# Antibody swaps against a response regulator receiver protein

The target was a response regulator receiver protein from unclassified Candidatus Dadabacteria.

Target sequence: MAGTNQYPKIIVVLDDLFFSSKIKEAAKSLDLNLEFTKNTNGLIQKLKSEKPSLIIFDLNSKACNPLESIKEIKSLPDLNNIPILGYLSHIQTDLKDEAVKAGCDLVLPRSKFSKDLKEILTKYLTQKGQYST

Starting antibody Fv, numbered sequentially along each chain: VH: DVQLQESGPSLVKPSQTLSLTCSVTGDSITNHRWSWIRKFPGNRLEYMGYVFNKDDTSYNPSLKSRISITRDTSKNQYYLDLNSVTTEDTATYYCANRLSEYWGQGTLVTVSA VL: DIVLTQSPATLSVTPGNSVSLSCRASQSVEVLLHWYQQKSHESPRLLIKYGETRASGIPSRFRGRGRGTRFRLSINSVETEDFGMYFCQQLLSSHSTFGGGTKLEIK

Backbone model:
């Protein structure tokens, strides 16, 4: 393919400064293009203009309304093939079930997401035929 | 596709500075981090360092006092300067992106009196 | 420095047989390890990214496995074009390092 930027774009929806710093560090080691947002106003238009390879939600964010955003993204034919990963506190099994029903493609406990962050990111960016074809 | 091409002298005298250019086509050099890697006689590979900008550059500690990697975005080129060379710096020099996915064809540089 | 130790140094194989090459790291590199093939007078060719993902255009007979400190490259049914040098590289730190290589040669 022609000489375009080959670093995949990832959009991260969260409002936790500690966790955003951890994700930023991992992305730098993988040369990934990250964009953080804590405001989901205009998120759909952003996704249409700059279609990312992955969207990550902090499912515990009260300010980001993650379940509503996930449902909306998955209802749109031009966006519903974008992989969506969510993380949450491991004790919130009802929220996990709700996230899966909303269309979240992978839901992880925060501790596992944090522990395996680089491995998880590489699998979404290199896995053939499951999320990006 | 991104293509990388090394250029510079094939012979350098001891104590001089080895200066190489990597010309990048197919993408802007501002979109990636770019590295130099060398291969010694005997098949040993050494990662020399990378450049992105003046605040995001890293050098192999064994070369830190002698190495500079810089870029010129207007020419879409980046450069290796290695000071005070000795015969032990004789190697094939490659340009590559930081994650070593794209490589130039390599250029042999001999350091000899 | 993260030291990568490749073994064996030389591996002789009859075409059609399968081989496995080892790369051990002095400390965990998580999954940030690449494998390369280099034939005489050529640039290194990326085979496997991040421990297990084949690079574009790499035949399925090449398989990578591992994480942490121990990685393996397997070649099923070796073909005559597979002979050459094989290197591993860690990318965990900004100071990347390579293994010493394994020479794959015809038996």
């Amino acid at each position: 393919m022609a000489g375009t930027n080959q670093y995949p774009k990832i959009i991260v929806v969260l409002d936790d400064l500690f966790f955003s710093s951890k994700i930023k560090e991992a992305a730098k080691s993988l040369d990934l293009n990250l964009e953080f947002t804590k405001n989901t106003n205009g998120l759909i238009q952003k996704l249409k203009s700059e279609k990312p390879s992955l969207i990550i939600f902090d499912l515990n964010s009260k300010a980001c309304n993650p379940l509503e955003s996930i449902k909306e993204i998955k209802s749109l034919p031009d966006l519903n093939n974008i992989p969506i990963l969510g993380y949450l506190s491991h004790i919130q099994t009802d929220l996990k079930d709700e996230a899966v029903k909303a269309g979240c493609d992978l839901v992880l406990p925060r501790s596992k997401f944090s522990k395996d962050l680089k491995e998880i990111l590489t699998k979404y960016l290199t896995q053939k035929g499951q999320y990006s074809t | 596709d991104v293509q990388l091409q090394e250029s510079g002298p094939s012979l350098v005298k001891p104590s001089q500075t080895l200066s190489l250019t990597c010309s990048v086509t197919g993408d802007s050099i501002t979109n990636h981090r770019w590295s130099w890697i060398r291969k010694f006689p005997g098949n040993r590979l050494e990662y020399m360092g990378y450049v992105f900008n003046k605040d995001d550059t890293s050098y192999n500690p064994s070369l830190k006092s002698r190495i500079s990697i810089t870029r010129d975005t207007s020419k879409n080129q980046y450069y290796l300067d290695l000071n005070s060379v000795t015969t032990e710096d004789t190697a094939t020099y490659y340009c590559a992106n930081r994650l070593s996915e794209y490589w130039g064809q390599g250029t042999l540089v001999t350091v000899s009196a | 420095d993260i030291v990568l130790t490749q073994s064996p140094a030389t591996l002789s194989v009859t075409p059609g047989n399968s081989v496995s090459l080892s790369c051990r790291a002095s400390q965990s590199v998580e999954v940030l390890l690449h494998w390369y093939q280099q034939k005489s007078h050529e640039s290194p060719r990326l085979l496997i990214k991040y421990g297990e993902t084949r690079a574009s255009g790499i035949p399925s007979r090449f398989r990578g496995r591992g994480r942490g400190t121990r990685f393996r490259l397997s070649i099923n049914s070796v073909e005559t074009e597979d002979f050459g040098m094989y290197f591993c590289q860690q990318l965990l730190s900004s100071h990347s390092t390579f293994g010493g290589g394994t020479k794959l040669e015809i038996k």

Every structure and outcome here came from computational prediction, not from measurement.

## The light-chain edge and heavy-chain CDR-H3

The first mutant combined light-chain E30->Y and R54->K. E30, in CDR-L1, formed a salt bridge with target K118, while R54, in CDR-L2, had no consistent target contact. The pair underperformed the starting design badly in silico. No reliable binding pose emerged. A bulky ring may have suited position 30 poorly, but the two swaps could not be separated.

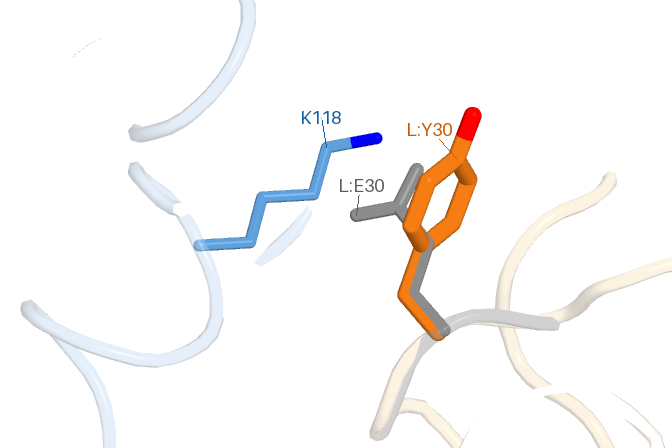
Light-chain E30->Y overlaid on the parent's pose near target K118, with the old side chain gray, the new one orange and target residues blue. The close-ups each come from a single predicted structure, whose polar contacts are dashed; the text goes by what most predictions agree on, which may be fewer bonds.

Heavy-chain R98->G changed a CDR-H3 arginine that hydrogen-bonded to the backbone of target K28 and S29 and formed a salt bridge with D31. The predicted loss was large, and the complex could not be modelled with confidence. Glycine has no side chain to make those bonds, and its flexibility may also have loosened the loop.

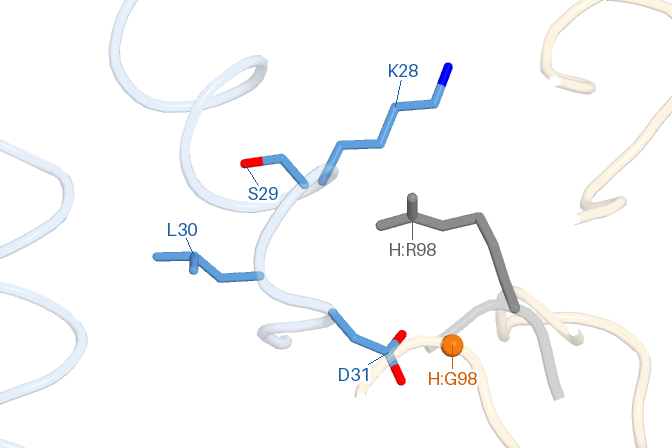
Heavy-chain R98->G beside target K28, S29, L30 and D31.

Light-chain E30->W replaced the partner of target K118 again, this time with light-chain T53->H, at a CDR-L2 residue that grazed target T126. This mutant was predicted to be severely damaging and left the pose uncertain. The result fitted a dislike of large aromatics at position 30, although the histidine could have been responsible.

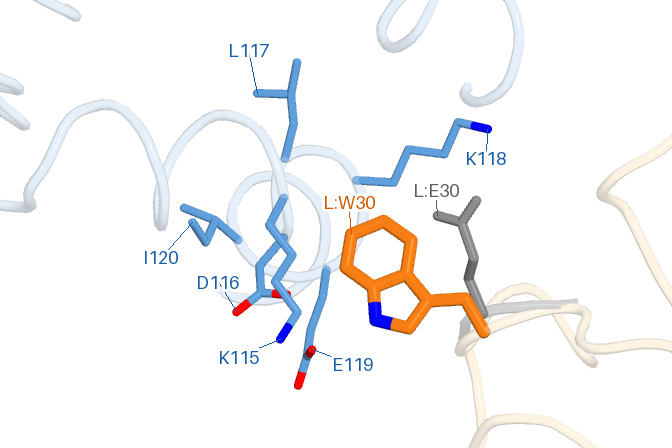
Light-chain E30->W overlaid on the parent's pose beside target K115 through I120.

Next came heavy-chain H32->R and R98->N. H32, in CDR-H1, rested against target Y7, and R98 engaged target K28, S29 and D31. Together they brought a steep predicted loss, with no dependable pose. Asparagine is shorter than arginine and uncharged, so, as with glycine, losing the long basic side chain at 98 was a plausible cause.

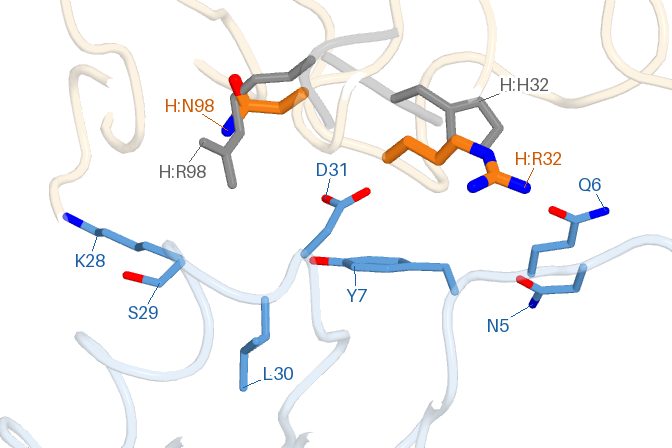
Heavy-chain H32->R and R98->N near target Y7, K28, S29 and D31.

## Around the target's helices

Heavy-chain D56->Y was paired with light-chain V31->I. D56, in CDR-H2, lightly touched target K28, and V31, in CDR-L1, packed against target E119. The mutant fell far below the parent in silico, and its placement was unresolved. Both swaps added bulk and one removed an acid near a lysine, so either could have hurt.

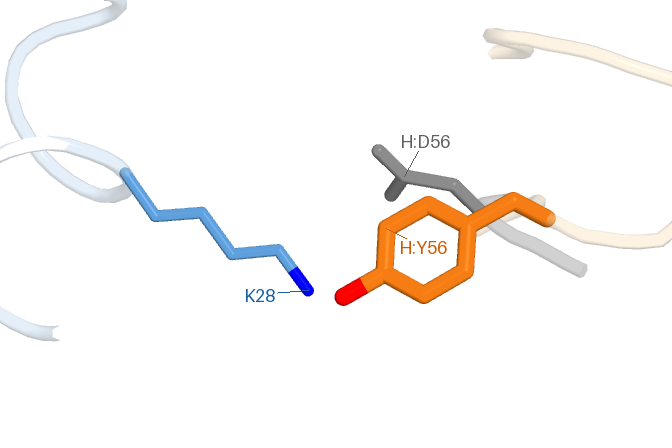
Heavy-chain D56->Y overlaid on the parent's pose next to target K28.

Heavy-chain L99->I and light-chain L32->F altered two leucines. L99, in CDR-H3, lay against target D31, while L32, in CDR-L1, brushed target S29, L30 and K118. The combination was predicted to be damaging and yielded no trustworthy pose. Both replacements stayed hydrophobic, suggesting that shape mattered at one or both sites.

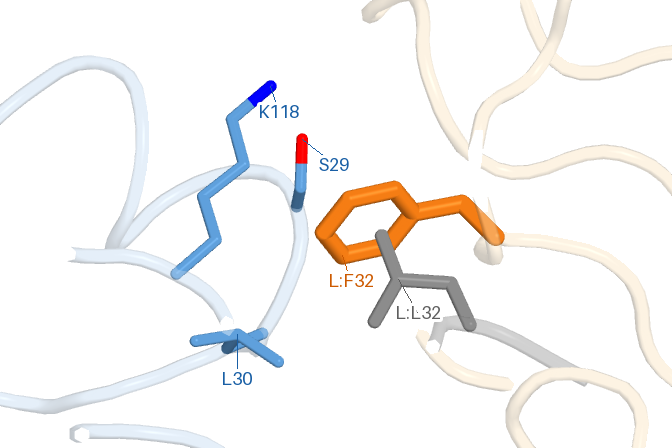
Light-chain L32->F among target S29, L30 and K118.

Another mutant carried heavy-chain N31->Y and light-chain Y50->M. N31, in CDR-H1, contacted target N5, and Y50, in CDR-L2, packed against target L30, T122 and T126. A large predicted loss followed, and the antibody found no well-defined position. Flexible methionine may have covered that patch less well than a flat ring, though the new tyrosine might also have interfered.

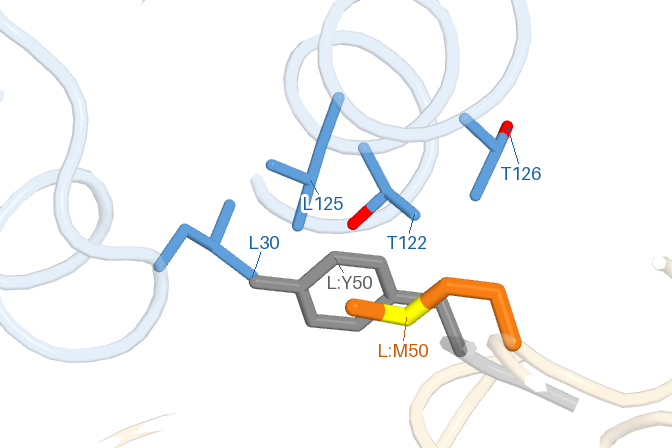
Light-chain Y50->M facing target L30, T122, L125 and T126.

## Heavy-chain CDR-H1 and CDR-H2

Heavy-chain D27->Y and H32->R both lay in CDR-H1. D27 skimmed target G3, T4 and N5, and H32 leaned on target Y7. This pair outperformed the starting design in silico and became the parent. Y27 now packed against Y7, while R32 kept its position's Y7 contact and added a salt bridge to target D31. Heavy-chain N31 also reached Y7, and heavy-chain R33 gained packing and a backbone hydrogen bond with D31. Heavy-chain R98 meanwhile lost its hydrogen bonds and salt bridge. Fuller coverage of Y7 and a new partner for D31 probably compensated, but neither swap could take sole credit. The result also pointed toward R98->N as the trouble in the earlier mutant containing R32.

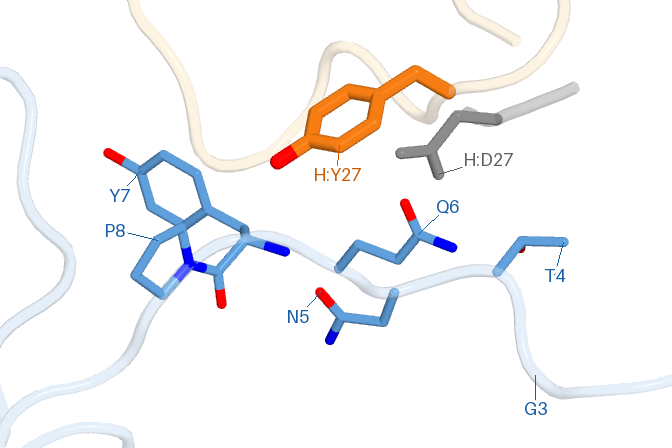
Heavy-chain D27->Y beside target G3 through P8, including Y7.

Heavy-chain R33->L changed a CDR-H1 residue that packed against target K28 and D31 and held D31 through both a salt bridge and a backbone hydrogen bond. The swap was predicted to be highly damaging. No convincing pose remained. Leucine offers neither the reach nor the charge of arginine, and because it was the only swap, it gave good evidence that the model relied on R33.

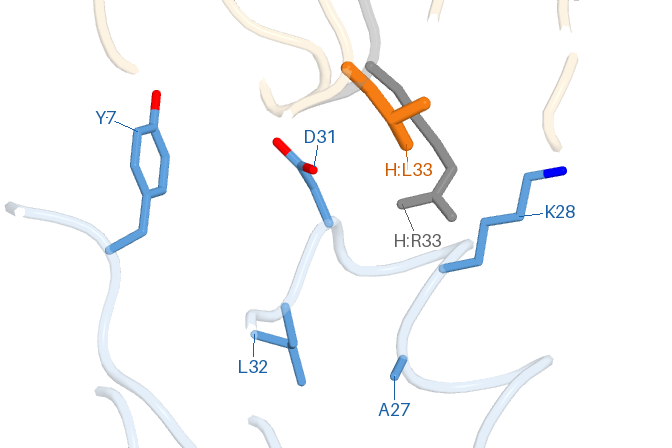
Heavy-chain R33->L near target Y7, A27, K28, D31 and L32.

Heavy-chain Y50->F removed the hydroxyl from a CDR-H2 tyrosine that made only glancing contact with target K28. It underperformed the parent in silico. F50 touched K28 just as lightly, so the contacts did not explain the loss.

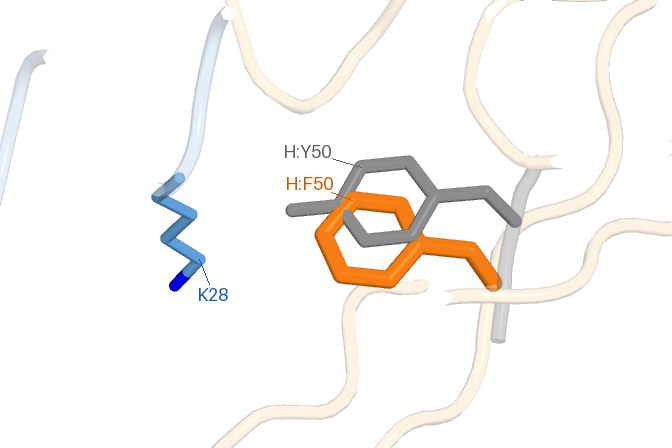
Heavy-chain Y50->F next to target K28.

## The light chain along the K118 to T126 stretch

Light-chain Y50->F made the same chemical change in CDR-L2, where the parent's tyrosine packed against target T122 and T126. Here it gave a predicted gain and was carried forward. F50 retained both contacts and also packed against target L30, although heavy-chain D56 lost a salt bridge to target K28. A ring without a hydroxyl probably sat more comfortably against leucine and the threonine methyl groups.

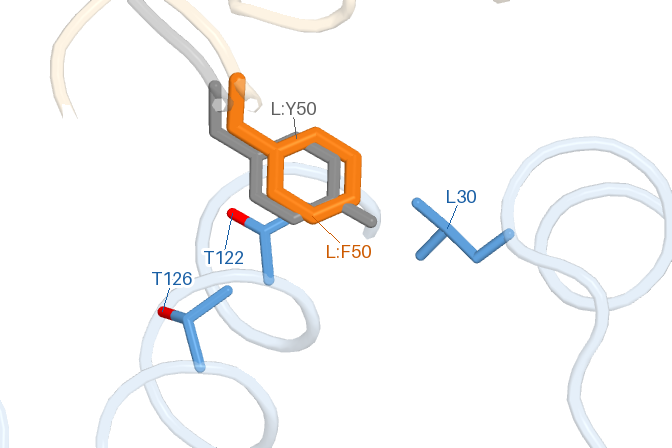
Light-chain Y50->F against target L30, T122 and T126.

Light-chain E30->Q and V31->N changed neighbors in CDR-L1. E30 formed the salt bridge with target K118, and V31 rested on target E119. The pair was predicted to be advantageous, and both swaps joined the parent. Q30 packed against E119 and hydrogen-bonded to its backbone, while N31 packed against E119 and hydrogen-bonded to target T122. Neutral amides plausibly suited this acidic spot by offering hydrogen bonds without charge repulsion. The K118 salt bridge was evidently dispensable.

The pose also shifted. Heavy-chain V2 and Y27 reached target Y131, and heavy-chain R32 bonded to the backbone of target Q130. Packing was lost between heavy-chain L99 and target D31, light-chain F50 and target T126, and light-chain L92 and target K118. Some of the gain may therefore have arisen far from the swaps.

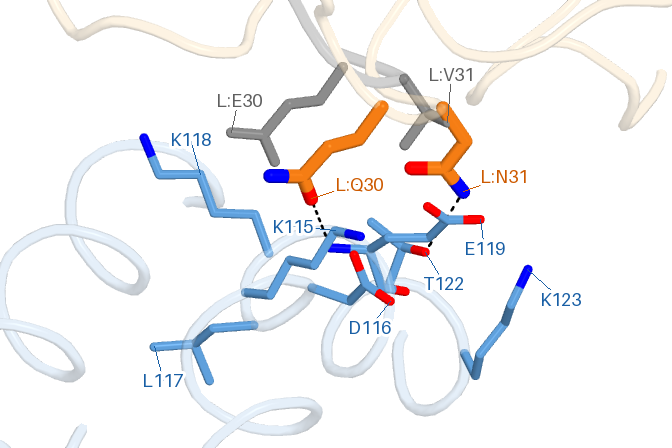
Light-chain E30->Q and V31->N beside target K118, E119, T122 and their neighbors.

Heavy-chain N97->I was combined with light-chain F50->H. N97, in CDR-H3, hydrogen-bonded to and packed against target Y131, while F50 now covered target L30, T122 and L125. This mutant trailed the parent by a wide margin in silico and lacked a credible pose. Isoleucine cannot make a side-chain hydrogen bond, and histidine brought polarity to a largely hydrophobic patch. Either could account for the loss.

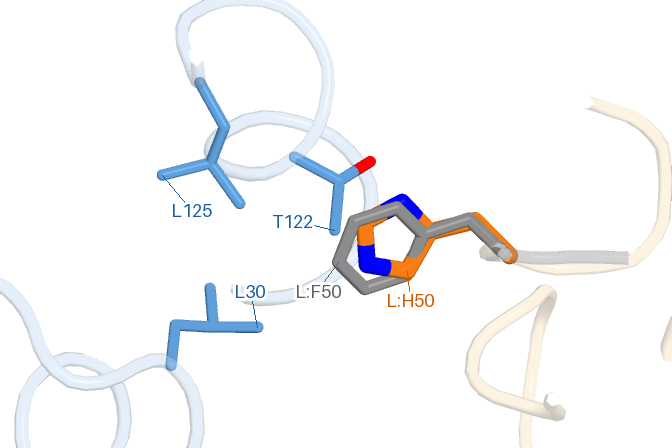
Light-chain F50->H overlaid on the parent's pose near target L30, T122 and L125.

Light-chain F50->I and L91->I replaced the ring covering target L30, T122 and L125 and a CDR-L3 leucine that just reached target S29. The predicted loss was large. Of the ring's three contacts, I50 kept only T122. I91 made a backbone hydrogen bond to S29, and light-chain L32 gained contact with T122. The smaller, branched isoleucine probably could not span the patch, though the swap at 91 may have contributed.

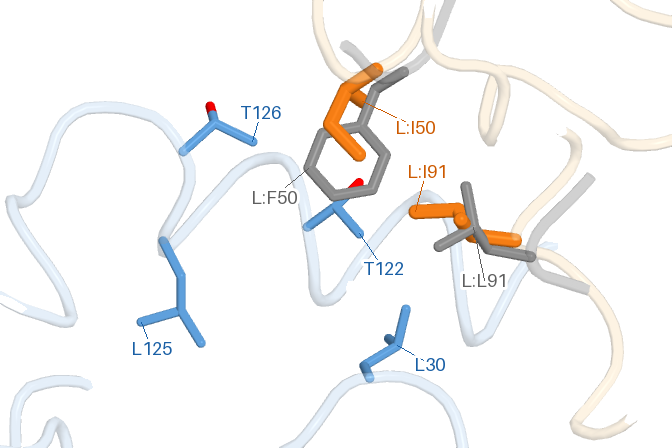
Light-chain F50->I and L91->I, with target L30, T122, L125 and T126.

## The whole interface

The best design carried heavy-chain D27->Y and H32->R with light-chain E30->Q, V31->N and Y50->F. It far outperformed the starting design in silico, and its interface was predicted with confidence.

Final sequences: VH: DVQLQESGPSLVKPSQTLSLTCSVTGYSITNRRWSWIRKFPGNRLEYMGYVFNKDDTSYNPSLKSRISITRDTSKNQYYLDLNSVTTEDTATYYCANRLSEYWGQGTLVTVSA VL: DIVLTQSPATLSVTPGNSVSLSCRASQSVQNLLHWYQQKSHESPRLLIKFGETRASGIPSRFRGRGRGTRFRLSINSVETEDFGMYFCQQLLSSHSTFGGGTKLEIK

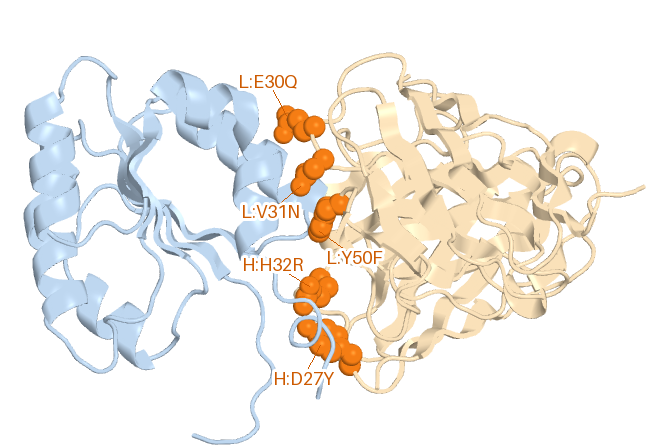
The final complex, with the target pale blue, the binder pale orange and side chains that differ from the start as orange spheres.

Around target K28 to D31, the predictions favored long, basic side chains. Heavy-chain R32 and R33 formed salt bridges with D31, and in the final model heavy-chain R98 again bonded to the K28 backbone. Nearby, target Y7 was met by heavy-chain N31 and R32. Target Y131 was surrounded by heavy-chain residues including aromatic Y27, W34 and Y102, with N97 supplying a hydrogen bond.

On the light chain, the predictions favored phenylalanine at 50 over target L30, T122 and L125. They also favored neutral amides at 30 and 31 against target E119 and T122, with framework R67 pairing with E119.

The predictions argued against giving up heavy-chain R33, R98 or the hydroxyl of heavy-chain Y50. Large aromatics at light-chain 30, and methionine, histidine or isoleucine at light-chain 50, also looked unfavorable, though less certainly, since each was tested only alongside another swap.